The target, an FBP domain-containing protein from Actinomycetes: MRPLTSEEIRKSFVNCTKSEVRSMVLPNEFDRTKWDELDFLGWRDGKAPNRGYVVLERDDTVLGIGLAANVSSRSRLKKNMCAFCVTTQDLASISLFAARRAGTPGRQGNTVGTYACADLRCCGYVAGTASPSVPQPHETLTTEERAVRMMTNLGRFVDKVLGTA

The starting design, an 82-residue minibinder: QSPVPDFDPNDFNPMLNRLYAIVDAGGGDGAIDAVIEEFYDRNRPSAEHLEFLARVLPVALDPSEARILRRFQALVERVRRQ

The two are predicted to dock like this:
């Protein structure tokens, strides 16, 4: 993706309050972000441990989604699948996130849930620049095909948040 | 041609948790199959994508949960014959 400024990122969020955007902590070493290795930018807030963010380009605009991690889990699984990159990870490496829906539904308390890599560093697992927490089952897709699948899955989630699904 | 997923991973994880609840309650294969069929009807994955998911199960499941794997593989076999 193209390099984004802090201002572009903060202005991009469709489901966050002005206070949430103002208090948002960008990724560590943000000025050293390897934008050419990213299909989307995902990170956890360094000061608000239950907060996460995803930022992507869509239709020549910048789109940001704020996420809240659900720390209470009753899952019997020892491993889960990320809904974006389809990486299988141990339980500690997958979180159940909730995103408020954009607009009036979100103000009424409506949310969209997703399982995703707890660190939101899905692009690294697809590219092989980060190691997943467990061995992966055999996959026949190329790295490029896996990136397209990830962005299709993320796009479906974004559509649910926007109410355009 | 770009690969488009024909299943939602957000349907898969809840399916597995429901299957564990059935096994823990002493449920039979019929109850297991009903949950797997609900996932199939909702997602209509291709045989290729079902085979991928069947490779995920041994990684995701406790080895003692062989019943869930066998019932899922029965679905894969049925779809492959279509």
């Amino acid at each position: 993706m193209r390099p984004l400024t802090s201002e572009e990122i903060r202005k991009s969020f469709v489901n966050c309050t002005k206070s949430e955007v103002r208090s948002m902590v960008l990724p560590n070493e943000f000025d050293r972000t390897k934008w050419d290795e990213l299909d989307f930018l995902g990170w956890r807030d360094g000061k608000a441990p239950n907060r996460g963010y995803v930022v992507l380009e869509r239709d020549d605009t910048v789109l940001g989604i704020g996420l809240a991690a659900n720390v209470s889990s009753r899952s019997r699984l020892k491993k889960n699948m990320c809904a974006f990159c389809v990486t299988t990870q141990d339980l500690a490496s997958i979180s159940l996130f909730a995103a408020r829906r954009a607009g009036t539904p979100g103000r009424q308390g409506n949310t969209v849930g997703t399982y995703a890599c707890a660190d939101l560093r899905c692009c690294g697992y697809v590219a092989g620049t980060a190691s997943p927490s467990v061995p992966q089952p055999h996959e026949t897709l190329t790295t490029e095909e896996r990136a397209v699948r990830m962005m299709t899955n993320l796009g479906r989630f974004v559509d649910k948040v926007l109410g355009t699904a | 041609q770009s690969p488009v997923p024909d299943f939602d991973p957000n349907d898969f994880n809840p399916m597995l948790n429901r299957l564990y609840a059935i096994v823990d309650a002493g449920g039979g294969d019929g109850a297991i199959d009903a949950v797997i069929e609900e996932f199939y009807d909702r997602n209509r994955p291709s045989a290729e994508h079902l085979e991928f998911l069947a490779r995920v199960l041994p990684v995701a499941l406790d080895p003692s949960e062989a019943r869930i794997l066998r019932r899922f593989q029965a679905l894969v076999e049925r779809v492959r014959r279509q």

The site centred on target strands carrying Met81, Val86, Thr114 and Tyr115. Around them lay a loop with Leu77 and Lys78, another from Pro135 to Leu141, and a helix presenting Arg149, Arg156 and Lys160. The binder met this surface with its N-terminal loop and helices 1 and 3. Below, residues numbered 75 or higher are the target's, and the rest are the binder's. All structures and effects on binding were computed predictions, not measurements.

The first candidate was N13Y/R55I, and it was predicted to bind far more loosely than the starting design. Asn13 and Arg55 had hydrogen-bonded to the target's backbone at Met81 and His138, respectively. Isoleucine has no side-chain donor and tyrosine's sits much farther out, so both bonds may have been lost, though the complex could not be modelled reliably.

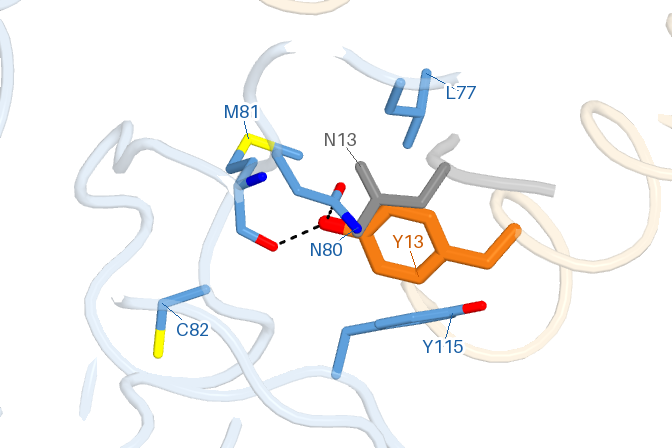
N13Y near target Asn80, Met81 and Tyr115, with the old side chain gray, the new one orange and target residues blue. Only one of the repeated predictions is pictured each time, with dashes for its possible hydrogen bonds; some don't hold up in repeat predictions, and the text doesn't count them.

The likely effect of Y20L/D24Q/V56L was weaker binding. Tyr20 had rested against the target's Arg76 and Leu77, Asp24 had formed a salt bridge with Arg76, and Val56 had touched Met81. Neutralizing Asp24 was one plausible cost, but the binder's new placement was too uncertain to tell.

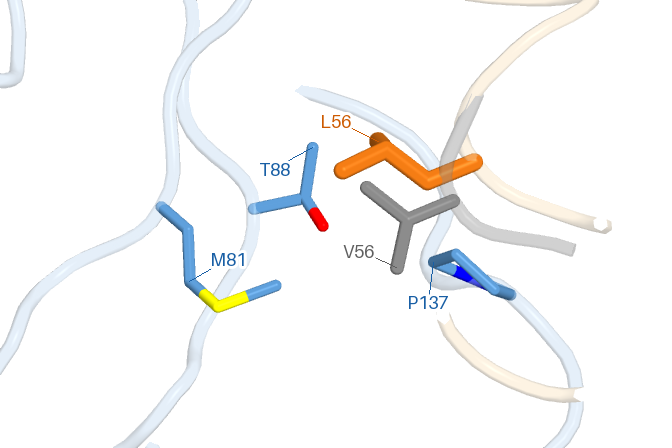
V56L beside target Met81, Thr88 and Pro137.

Predicted affinity for L16M/N17V/D24Y fell sharply. These helix 1 positions had supplied packing against the target's Leu77, a hydrogen bond to Ser75 and the Arg76 salt bridge. No dependable structure emerged, but valine could not have kept that hydrogen bond, nor tyrosine the charge pairing.

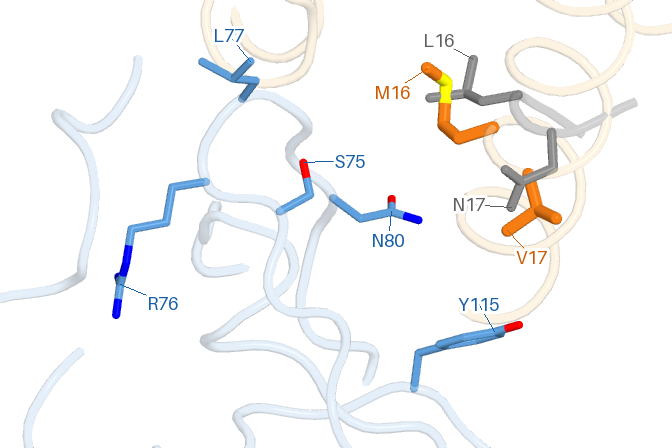
N17V and L16M near target Ser75, Arg76 and Leu77.

With P14E/A31E, the modelled binder was much tighter than the start, and it became the current lead. Pro14 had simply leaned on the target's Tyr115, whereas Glu14 hydrogen-bonded to it. Elsewhere, Val59 picked up Val134 and Leu16 left Leu77. Position 31, in helix 2, made no lasting contact before or after, so the new bond was the likelier explanation, although neither mutation was tested alone.

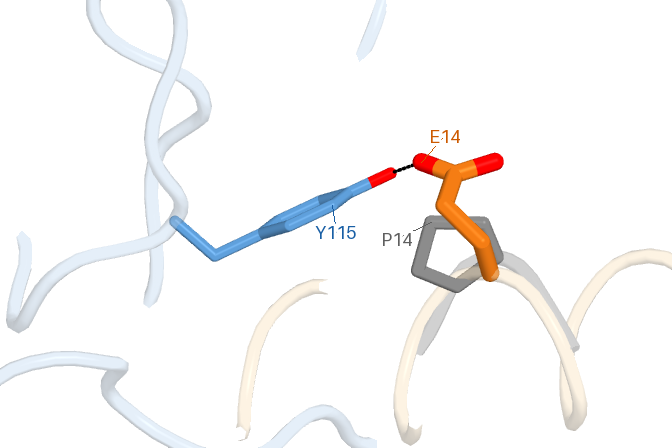
P14E next to target Tyr115.

F7L/N17D/V59R was expected to weaken binding greatly. In the current lead, Phe7 touched the target's Met81, Asn17 hydrogen-bonded to Tyr115, and Val59 met Val134. Arginine may have suited that nonpolar contact poorly, but there was no trustworthy model of the complex to check.

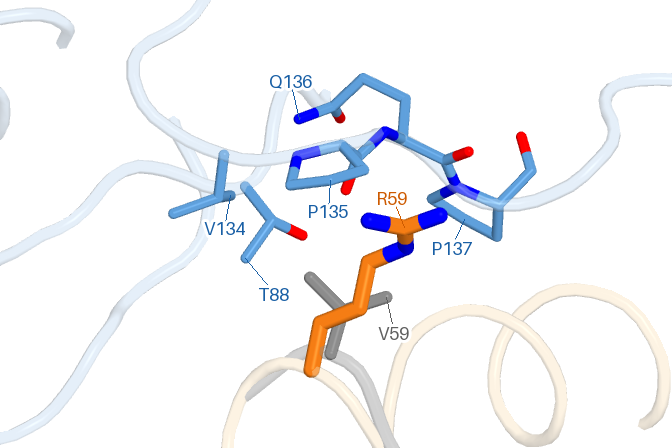
V59R, laid onto the earlier design's pose, near target Val134, Gln136 and Pro137.

Computed affinity went down for R67A/Q73R. Neither helix 4 position engaged the target steadily in either form. Phe52 lost its contact with the target's Pro137, but the link to these mutations was unclear.

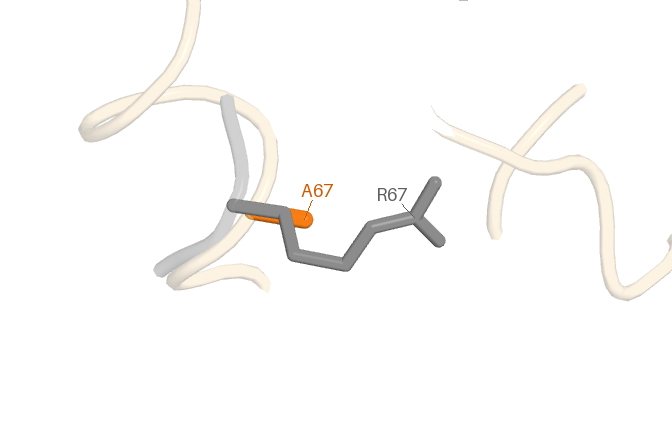
R67A, with no target residue close enough to draw.

S2W/N13F/Y20A gave a far looser binder in the prediction. Trp2 gained packing against the target's Leu141 and Arg149, but Phe13 lacked asparagine's bond to the Met81 backbone, and Ala20 only grazed Leu77 where tyrosine had lain against Lys78. Glu14 also lost its bond to Tyr115. The new contacts apparently could not make up for those given away.

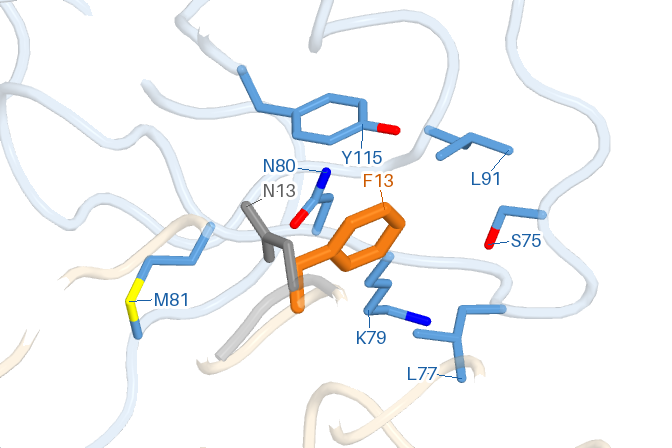
N13F among target Leu77, Asn80, Met81 and Tyr115.

The predicted effect of P9S/A60E was much weaker binding. Ser9 kept proline's partners, the target's Met81 and Ala83, while Glu60 found no stable partner where alanine had brushed Lys79 and Thr88. Packing between Asn13 and Met81, and between Val59 and Val134, disappeared. Losing a rigid proline at the start of helix 1 may have unsettled the fit.

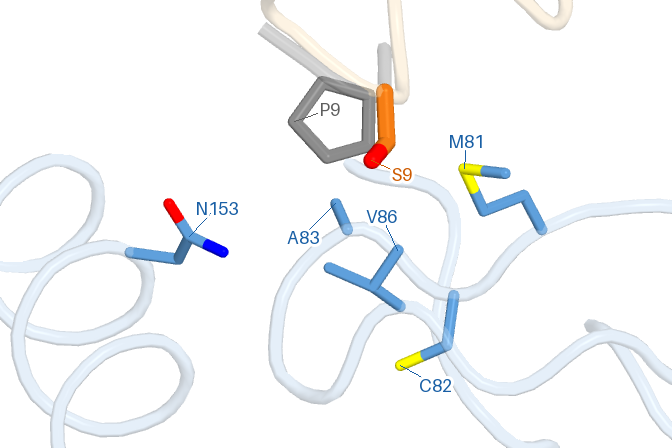
P9S beside target Met81, Ala83 and Val86.

Predicted affinity for E37Q/P58E/R67A rose sharply, and this candidate became the current lead, retaining P14E/A31E. None of the three positions held a steady target contact before or after. Elsewhere, Gln1 gained packing against Leu141 and Asn10 against Tyr115, Asn17 bonded to Asn80, and Val59 left Val134. An indirect effect on shape or charge seemed plausible, but the contacts did not reveal the cause, and R67A had also appeared in a losing candidate.

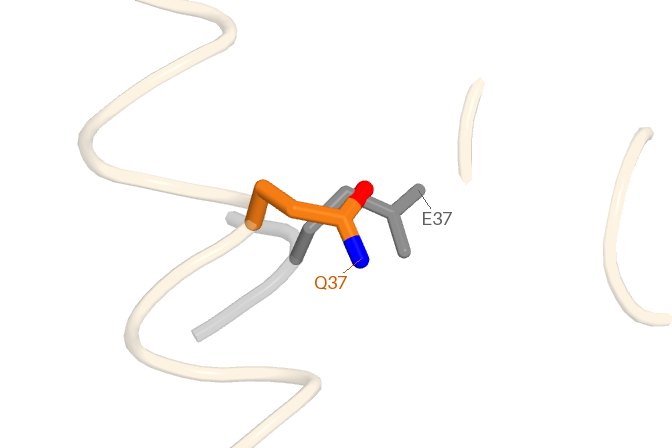
E37Q, with no target residue near enough to show.

Next came Q1M/F12L/Y20L, modelled as a much looser binder than the new lead. Met1 still touched the target's Leu141 but lacked glutamine's hydrogen bond to Glu139, while Leu12 stayed on Met81. Leu20 lay against Arg76 and Leu77, giving up tyrosine's contact with Lys78 and its bond to the Lys79 backbone. The missing polar groups probably mattered.

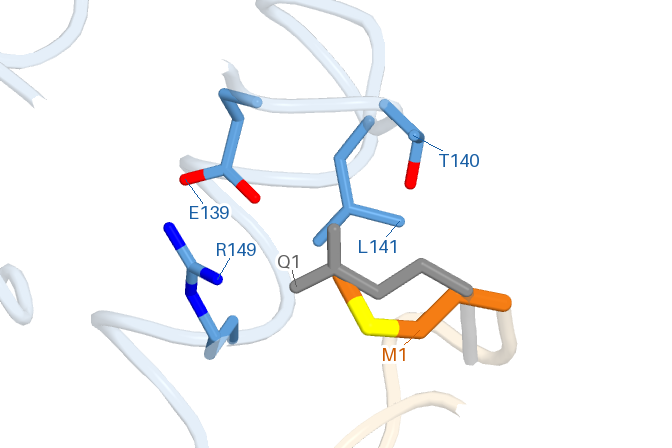
Q1M near target Glu139 and Leu141.

Binding was expected to weaken with P5R/N10D/F52W. Pro5 had nestled against the target's Arg149 and Thr152, whereas Arg5 brought a positive charge close to Arg156, probably a repulsive pairing. Asp10 gained a salt bridge to Lys160 and Trp52 added contact with Met81, but positions 10 and 14 both let go of Tyr115.

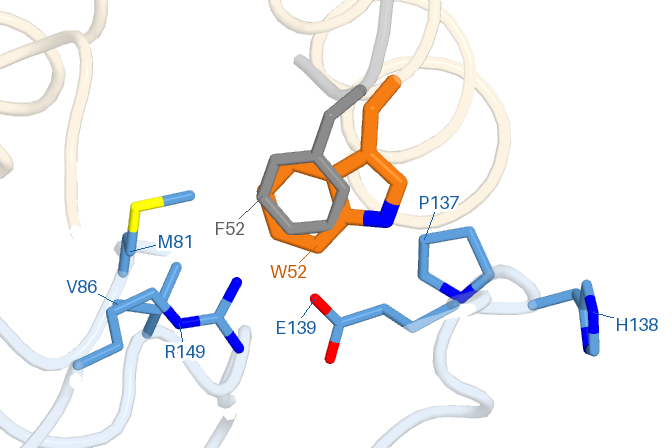
F52W among target Met81, Val86, Pro137 and Glu139.

Modelled affinity dropped steeply for P9F/N10D/D24E. Phe9 extended proline's contacts to the target's Val86 and Asn153, but Phe7 came off Met81, perhaps through crowding. Asp10 kept asparagine's hydrogen bonds without its packing against Tyr115, and position 24 traded a salt bridge with Lys78 for simple contact with Arg76.

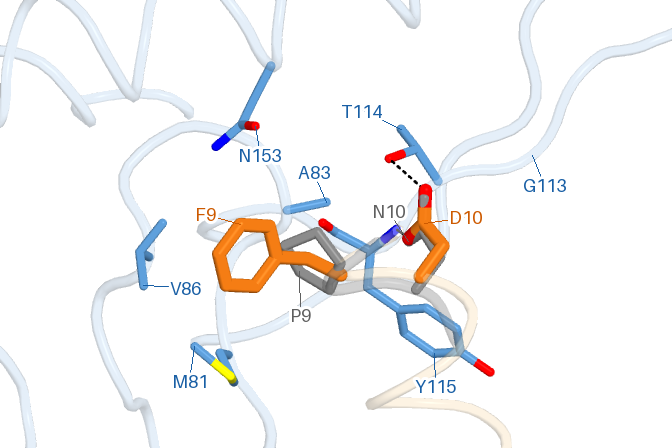
N10D and P9F near target Met81, Ala83, Thr114 and Tyr115.

F52Q/R55K produced a binder predicted to be looser than the current lead. Phe52 had covered the target's Val86, Pro137 and Glu139, while glutamine only skimmed His138. Lys55 hardly reached Pro137 and lacked arginine's bond to the His138 backbone. Either loss could have loosened helix 3's hold on this loop.

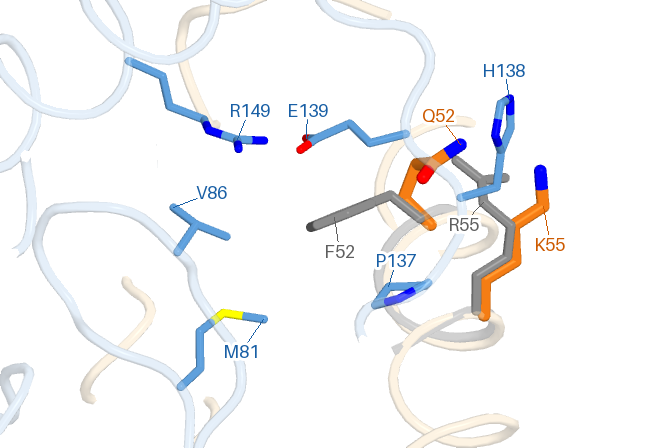
F52Q and R55K facing target Val86, Pro137, His138 and Glu139.

The computed effect of P5A/D24E was far weaker binding. Ala5 kept contact with the target's Arg149 but lost Thr152 and the backbone hydrogen bond to Arg156. Pro3, Phe7 and Asn10 shed contacts too, suggesting that proline had held the N-terminal loop in shape. Glu24 again missed the Lys78 salt bridge.

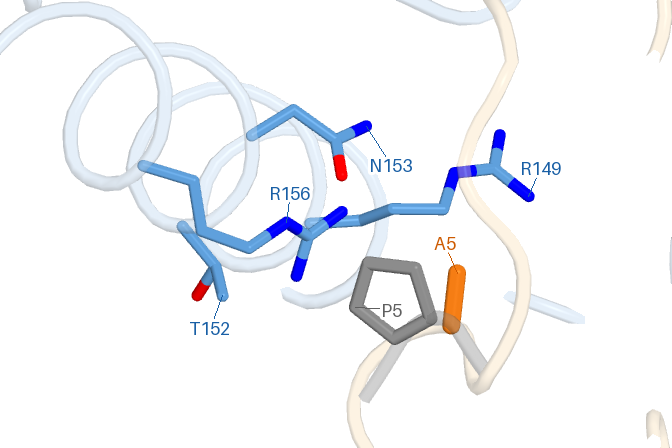
P5A beside target Arg149, Thr152 and Arg156.

Predicted affinity for E14Y/D24E stayed about the same, and the current lead was kept. Tyr14 lost glutamate's hold on the target's Tyr115, while Glu24 preserved the salt bridge to Lys78. The Glu14 bond therefore seemed dispensable in this setting, and D24E alone was unlikely to explain the earlier steep drops.

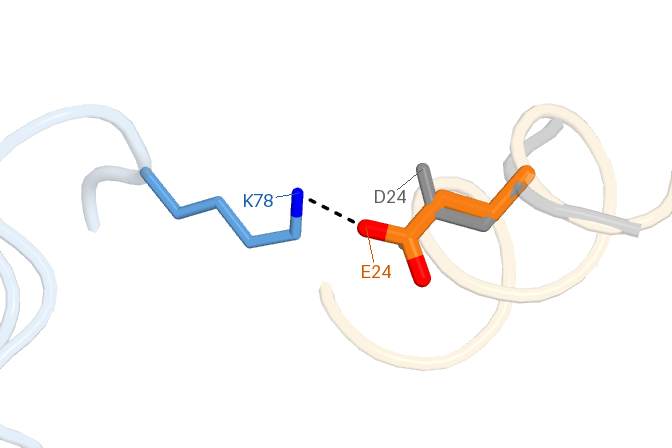
D24E next to target Lys78.

The best design overall carried P14E/A31E/E37Q/P58E/R67A. It was predicted to bind far better than the start, with a confidently modelled interface.

Its sequence: QSPVPDFDPNDFNEMLNRLYAIVDAGGGDGEIDAVIQEFYDRNRPSAEHLEFLARVLEVALDPSEAAILRRFQALVERVRRQ

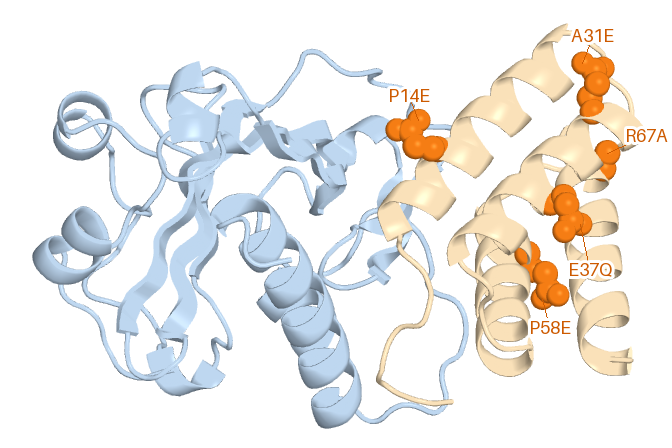
The final complex, with the target pale blue, the binder pale orange and side chains changed from the start as orange spheres.

The predictions favored a binder that surrounded the target's Met81 with nonpolar side chains (Phe7, Pro9, Phe12 and Val56) and lined helix 1 with hydrogen-bonding ones. Asn10 bonded to Thr114 and the Tyr115 backbone, Asn13 to the Met81 backbone, Asn17 to Asn80, and the more replaceable Glu14 to Tyr115. Around that centre, they favored polar Gln1 at Glu139, rigid Pro5 against the target's helix, Tyr20 and an acidic residue 24 at Lys78, and aromatic Phe52 with Arg55 along the loop around His138.

Because mutations always came in groups, the cautions were inferences. The predictions went against candidates that put aromatics at position 13, replaced Pro5, Pro9 or Tyr20, or set a positive charge beside the target's Arg156. Extra contacts from bulkier side chains did not rescue those candidates, while mutations away from the interface shifted predicted binding in both directions.